The target is a winged helix-turn-helix transcriptional regulator from Corynebacterium.

Target sequence: MENSSYGNELESRLQALEERVAQLETSIPETASNPPLDSNAGEKFWAIEELASEDIPNGSVIFAGISRLPSGEEVSYQWQRTTDFLRTTEWDIHFARLAAISHPIRGKIAQRLLHGPMSIHKFVEEEIVSSIGAAYHHCGELEKAGWIIKEGKGIYRLAPARIIPLLTIIAATEGH

Starting minibinder: SKMTEEELIKLAFELAKSGDSYGLDAVADELYKQSKEFTVNLSYNGDDDDDPANPFRLLFTVRRPN

Backbone model:
């Protein structure tokens, strides 16, 4: 463990960030309207540039991911909808699905299932859920909302189509 | 099962066009049960006179070991 006070370490990091920002501000001349960084320009905004090129009225929303799970399973997923569709579609079913995953216990269940299928007994053994009955209840709620599916007697896994959407939701809730 | 991968993918296209999220999930689950490896690559630009308002793009790939 580092032998520095908490306040001093935080102040040093803030000072370093301020120096980096100041350096960036001085290195960007006002007359440079197109700084050519050949290797970076096309790679920095590929998703937004693709969406803009589609000429869709009022825009669209995309998410995508590639994940290799501990089981060795590889999942990739991309989904795109227009903003008009998302604004006008019925939201009740989507928020019912979100409500299922937003519960603290069910969130822990889903997070654990990212590591592979799990039996009901293991949720209790790992103290994620307090009893077998509670485990069946919470898994039932997740299953009704389409987050998990059965893989055997009392064994659940994340629904394959829900893995990347789940991770996208978690990422979207981060502080920005 | 009674539906082939091609039939399931065609159904997925229609479910995505109509906005049937739970139906689309059910198709994905059935594909997963049938195959250790599959790819769904679908897009609809809204040029069908019957369903012009629901464009989408979907890529979904699963590869399982063994």

Every structure and binding effect described here was computed, not measured.

The first step combined D29N in the binder's second helix with F56M and L58I in its second strand, and the predicted interaction with the target suffered. N29 drew back from target I149, M56 lost the phenylalanine's packing against target W79 and R81, and I58 kept target W79 but no longer reached Y77. Poorer coverage of the target's aromatic rings may explain the loss. The starting design remained the parent, the best design so far and the basis for the next step.

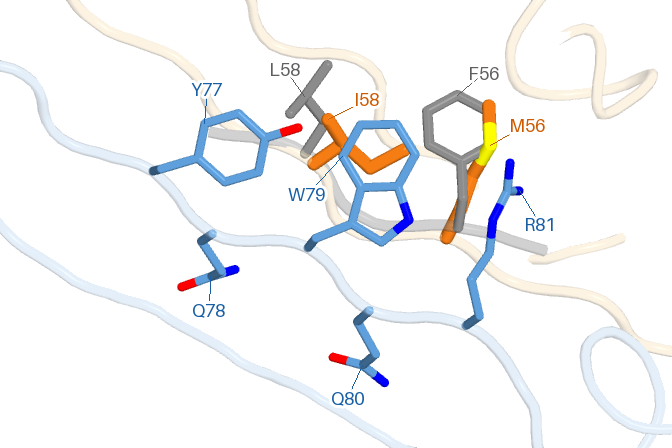
L58I and F56M near target Y77, W79 and R81, with old side chains in gray, new ones in orange and target residues in blue. Throughout, dashed lines are the polar contacts of just the one model drawn; the text follows the consensus of the predictions, so the two can differ.

Next came A16F in the first helix, Y32L in the second helix and L59Y in the second strand. Put simply, they were predicted to make the binder stick far less tightly. In the parent, A16 sat against target W79, Y32 hydrogen-bonded to target R157, and L59 paired its backbone with target Q78. The variant could not be placed reliably on the target, so the cause is unclear.

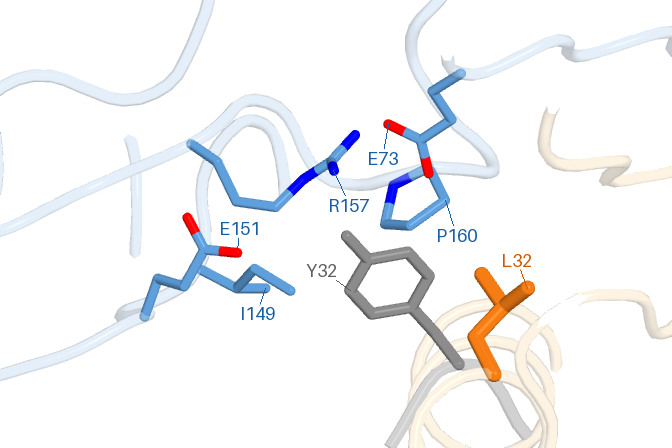
Y32L laid onto the parent's pose, near target E73, R157 and P160.

D25Y in the second helix, R63Y in the second strand and R64N in the following loop were evaluated together, and the computed call on binding was strongly unfavorable. Again, no trustworthy arrangement emerged. Tyrosine lacks the charge that let D25 form salt bridges with target R97 and R162, which is one plausible cost.

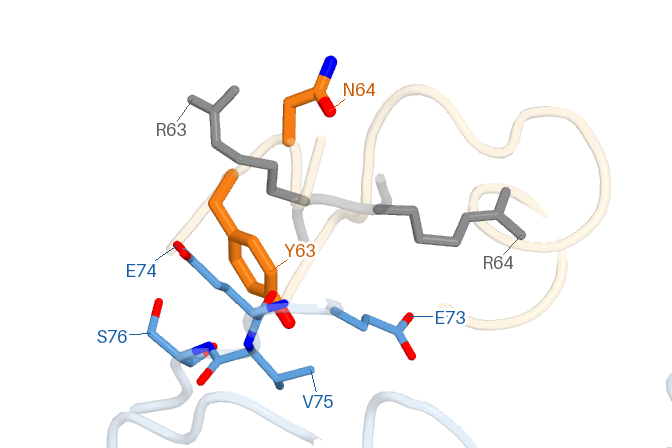
R63Y and R64N laid onto the parent's pose, beside target E73 through S76.

Carrying A28H in the second helix and R64K in the terminal loop, the modelled complex appeared more stable than the parent's. A28 had only grazed target A161, whereas the larger histidine rested against it, perhaps filling spare room. K64 largely gave up the arginine's contact with target E73, and binder F60 gained one with target V75. The pair shared the credit and was carried forward.

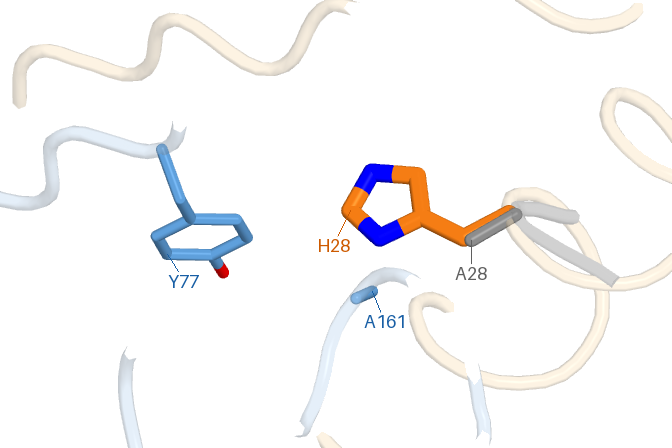
A28H beside target Y77 and A161.

Introduced into this new parent, L15A in the first helix and the loop substitutions D48E and P55N were a predicted improvement for binding. Positions 15 and 48 made no lasting target contact before or after, and N55 touched target T82 less than proline had. The benefit may have been indirect, since hydrogen bonds appeared from binder S21 to target R97 and from the backbone of binder A53 to target T82. All three substitutions were kept.

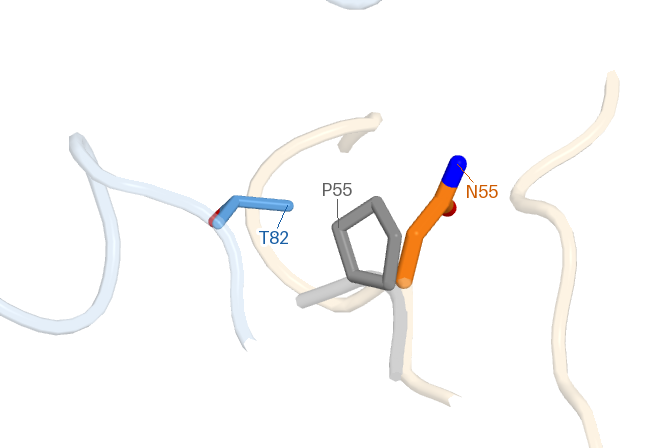
P55N next to target T82.

D29N then returned alone, and the variant gained predicted affinity. Both side chains only skimmed target I149 and A159, with asparagine also brushing P160, while farther away binder P52 settled against target P57. These contacts explain little, though a neutral amide may suit that nonpolar patch better than a charge. D29N joined the parent, showing that a member of a losing combination can help in another setting.

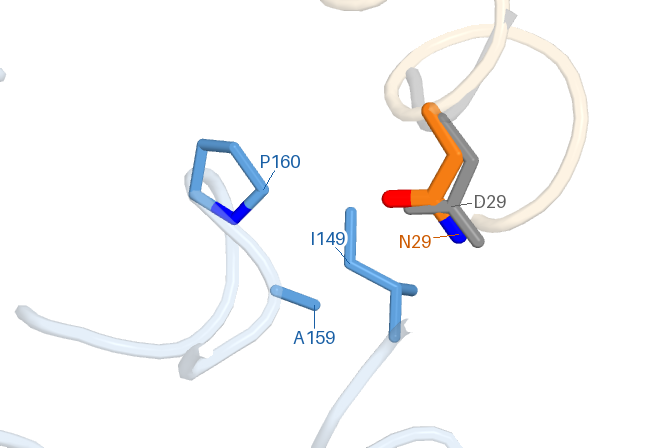
D29N near target I149, A159 and P160.

With A16Y in the first helix, N55R in the loop before the second strand and R63M in that strand, the modelled interaction suffered badly. Methionine kept the backbone pairing with target E74 but lost the salt bridge to it, and R55 only brushed target E54. Y16 added packing against target R81, so an extra contact was no guarantee of a better design.

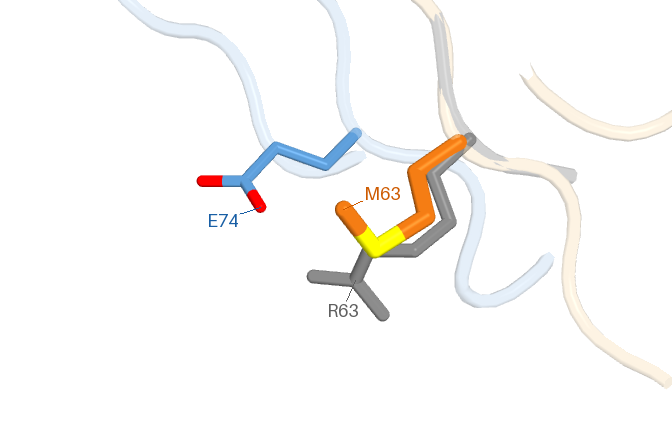
R63M beside target E74.

R57I and F60V, both in the second strand, were expected to make the binder stick less tightly. I57 still paired with the backbone of target Q80 but could not replace the arginine's salt bridges to target E50 and E54. The small valine held target Y77 and A161 while losing V75 and P160. Either loss could have mattered.

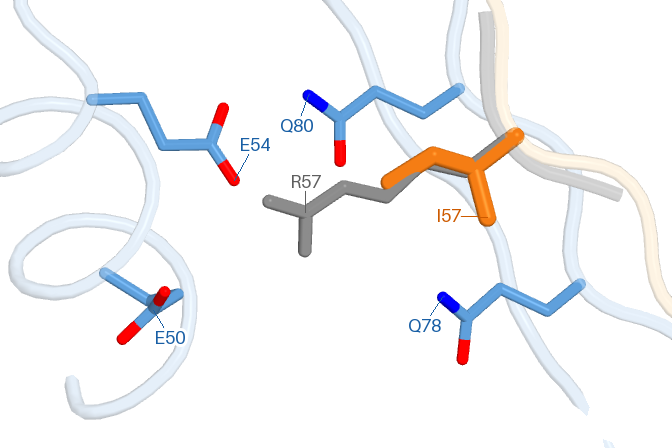
R57I with target E50, E54, Q78 and Q80.

L58A was assessed by itself, and the binding prediction was unfavorable. From the second strand, leucine had spanned target Y77 and W79, but alanine reached only W79. Binder H28 also lost target Y77, and binder F56 lost target W79, suggesting that the leucine supported a whole cluster of packed side chains.

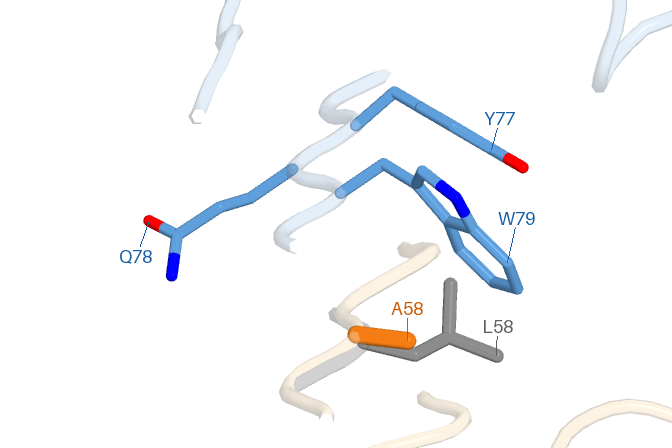
L58A against target Y77, Q78 and W79.

With A16W in the first helix and R57H and F60N in the second strand, the computed complex looked far less stable than the parent's. The binder shifted, and H57 lost both the salt bridges to target E50 and E54 and the backbone pairing with target Q80. Polar N60 retained only target Y77 from the phenylalanine's hydrophobic patch. W16 lay against target W79 and R81, but that apparently could not offset a loosened strand.

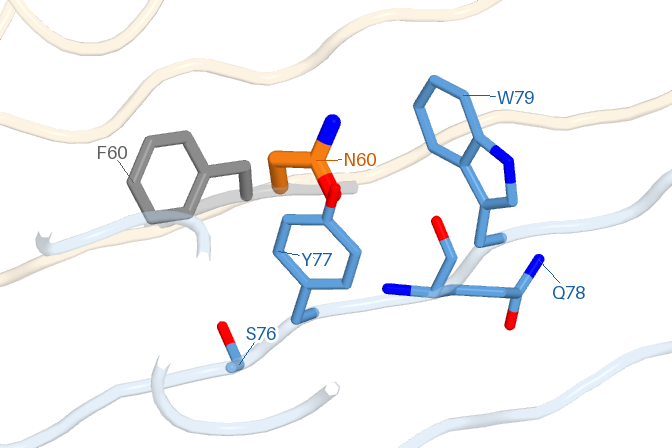
F60N near target Y77 and W79, with the parent laid onto the new pose.

The loop substitution A53D, introduced with F60L, was a large setback for predicted binding. D53 kept its backbone hydrogen bond to target T82 but brought a negative charge close to target D84. L60 meanwhile fell short of target V75 and P160. Charge repulsion and thinner packing probably both contributed.

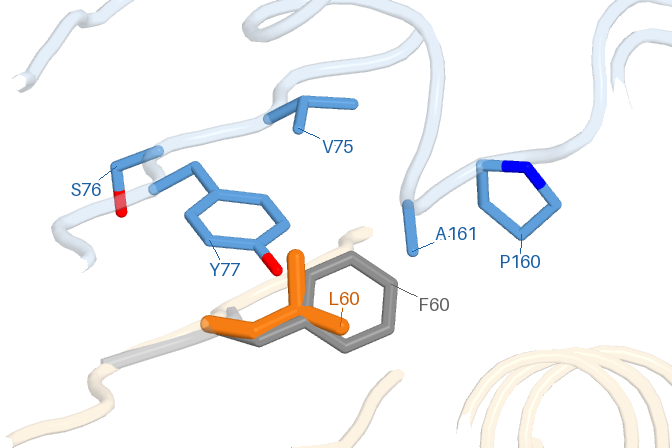
F60L among target V75, Y77, P160 and A161.

The variant with A16S in the first helix and G19L in the following loop lost much predicted affinity. Serine gave up the alanine's packing against target W79 and its backbone hydrogen bond to target R81, while leucine gained contact with target F85. A hydroxyl may fit poorly against the tryptophan, or the loop may need glycine's flexibility.

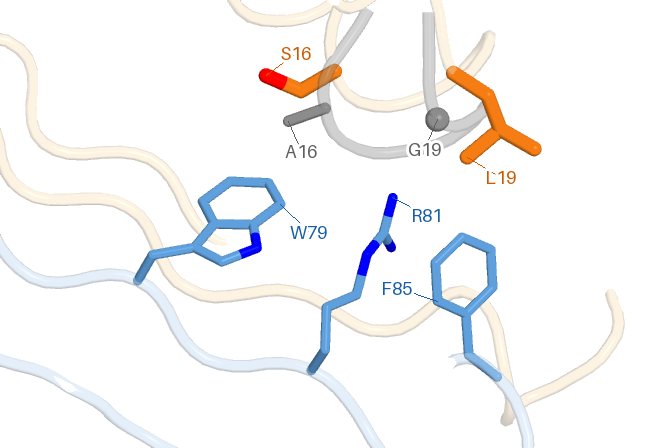
A16S and G19L near target W79, R81 and F85.

When Y32I was made alone in the second helix, the predicted interaction suffered heavily. Tyrosine had hydrogen-bonded to target E73 and R157 and lain against both, as well as target P160. Isoleucine kept only the proline contact, the binder moved, and its R63 lost the salt bridge to target E74. A short, purely nonpolar side chain seems a poor match for this charged site.

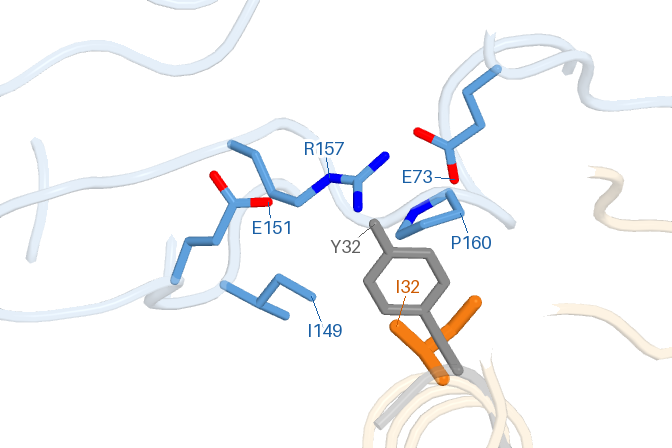
Y32I with target E73, R157 and P160.

In plain terms, D25H in the second helix and R63G in the second strand made the modelled binder hold on far less tightly. Histidine still touched target R97 and R162 and hydrogen-bonded to the latter, but the salt bridges were gone. Glycine likewise preserved backbone pairing with target E74 without the salt bridge. Lost charge pairing is a likely cause, and glycine may also have made the strand floppier.

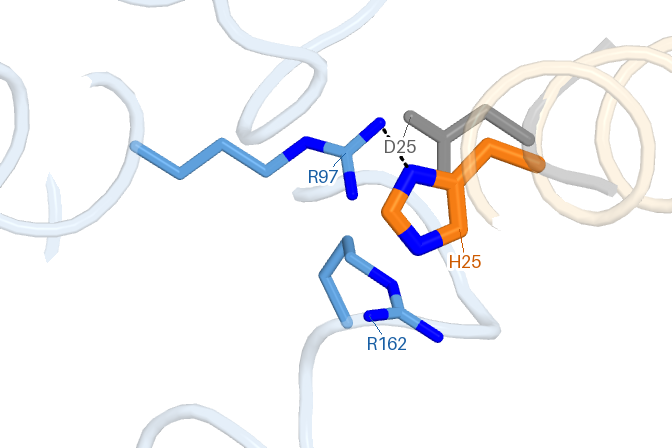
D25H beside target R97 and R162, with the parent laid onto the new pose.

G19P, in the loop between the helices, was evaluated with Y32F, and the computed verdict on binding was unfavorable. Phenylalanine preserved the ring's packing against target E73, R157 and P160 but had no hydroxyl for the hydrogen bonds. That hints that the hydroxyl matters, although P19, now against target F85, may also have constrained the loop.

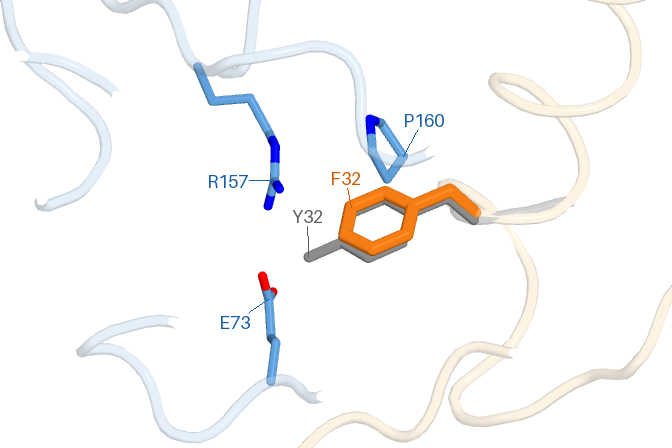
Y32F near target E73, R157 and P160, with the parent laid onto the new pose.

Bearing Y32D and the loop substitution P52L, the complex was predicted to be less stable than the parent's. L52 touched target P57 as proline had. In a shifted pose, D32 formed a salt bridge with target R157 but sat near the like charge of target E73. With both charges nearby, this site plausibly prefers a neutral group able to hydrogen-bond to each.

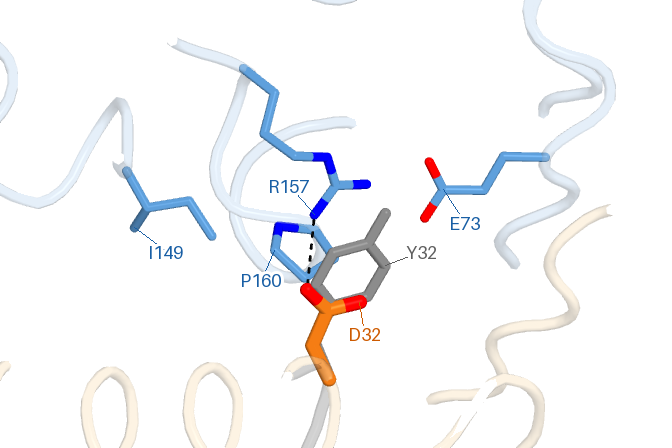
Y32D near target E73 and R157, with the parent laid onto the new pose.

Introduced alone, F60L was a setback for predicted binding. Leucine again kept target Y77 and A161 but missed V75 and P160, and binder H28 came away from target Y77. The patch seems to need the breadth of a ring. The drop was smaller than with A53D included, which suggests that the aspartate had done harm of its own.

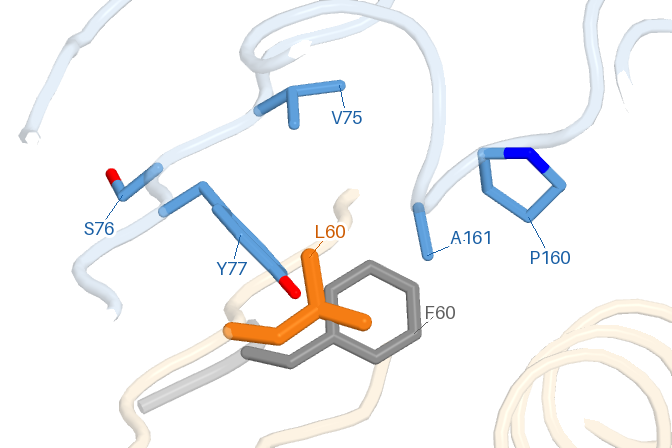
F60L beside target V75, Y77, P160 and A161.

The variant with R57H, L58I and F60Y, all in the second strand, lost a great deal of predicted affinity. Y60 kept the phenylalanine's contacts and added a hydrogen bond to the backbone of target A161. However, H57 lacked the salt bridges to target E50 and E54, I58 lost target Y77, and binder A16 and F56 came off target W79. Those losses may explain the result, leaving the tyrosine's own effect unknown.

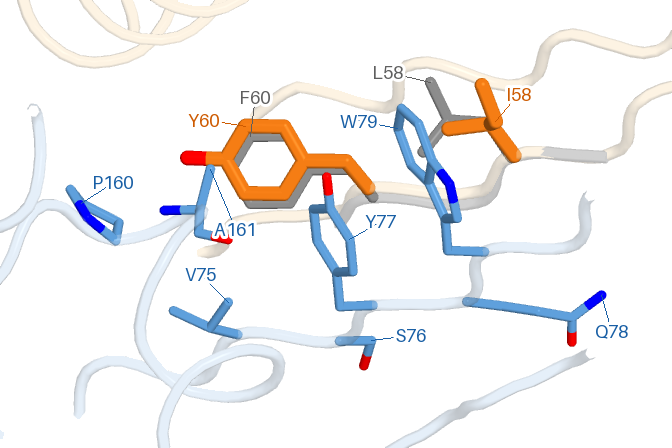
F60Y and L58I near target V75, Y77, W79, P160 and A161.

The best design overall carried L15A, A28H, D29N, D48E, P55N and R64K. It was predicted to bind far better than the start, with a confidently modelled interface.

Final minibinder: SKMTEEELIKLAFEAAKSGDSYGLDAVHNELYKQSKEFTVNLSYNGDEDDDPANNFRLLFTVRKPN

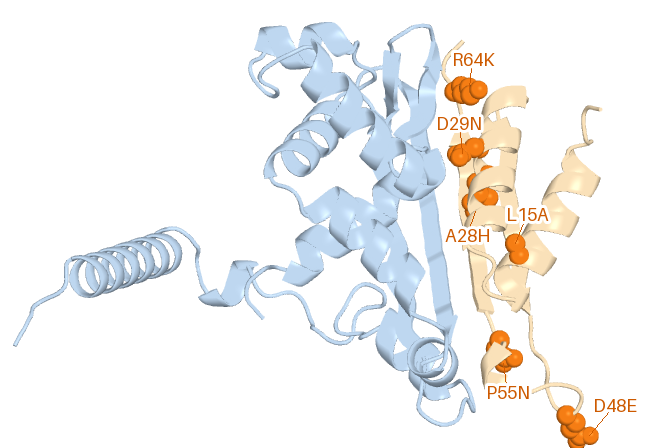
The whole final complex, with the target in pale blue, the binder in pale orange and side chains that differ from the start as orange spheres.

For this target, the predictions favor a binder strand whose positions 57, 59, 61 and 63 pair with the backbone of target Q80, Q78, S76 and E74. Hydrophobic side chains belong between them: leucine at 58 across target Y77 and W79, and phenylalanine at 60 across target V75, Y77, P160 and A161. On the binder's second helix, tyrosine at 32 offers both a ring and a hydroxyl to target E73 and R157. Single substitutions at 32, 58 and 60 each weakened predicted binding, making these the best-supported anchors.

The predictions also favor complementary charges, though that evidence comes from combined substitutions: binder D25 facing target R97 and R162, binder R57 facing target E50 and E54, and binder R63 facing target E74. Neutral asparagine is preferred to aspartate at binder position 29. More tentatively, the binder does well with histidine at 28 against target Y77 and A161, and with alanine at 16 and phenylalanine at 56 against target W79. The changes to avoid are shrinking the anchors, giving up the salt bridges, and placing acidic side chains beside target E73 or D84.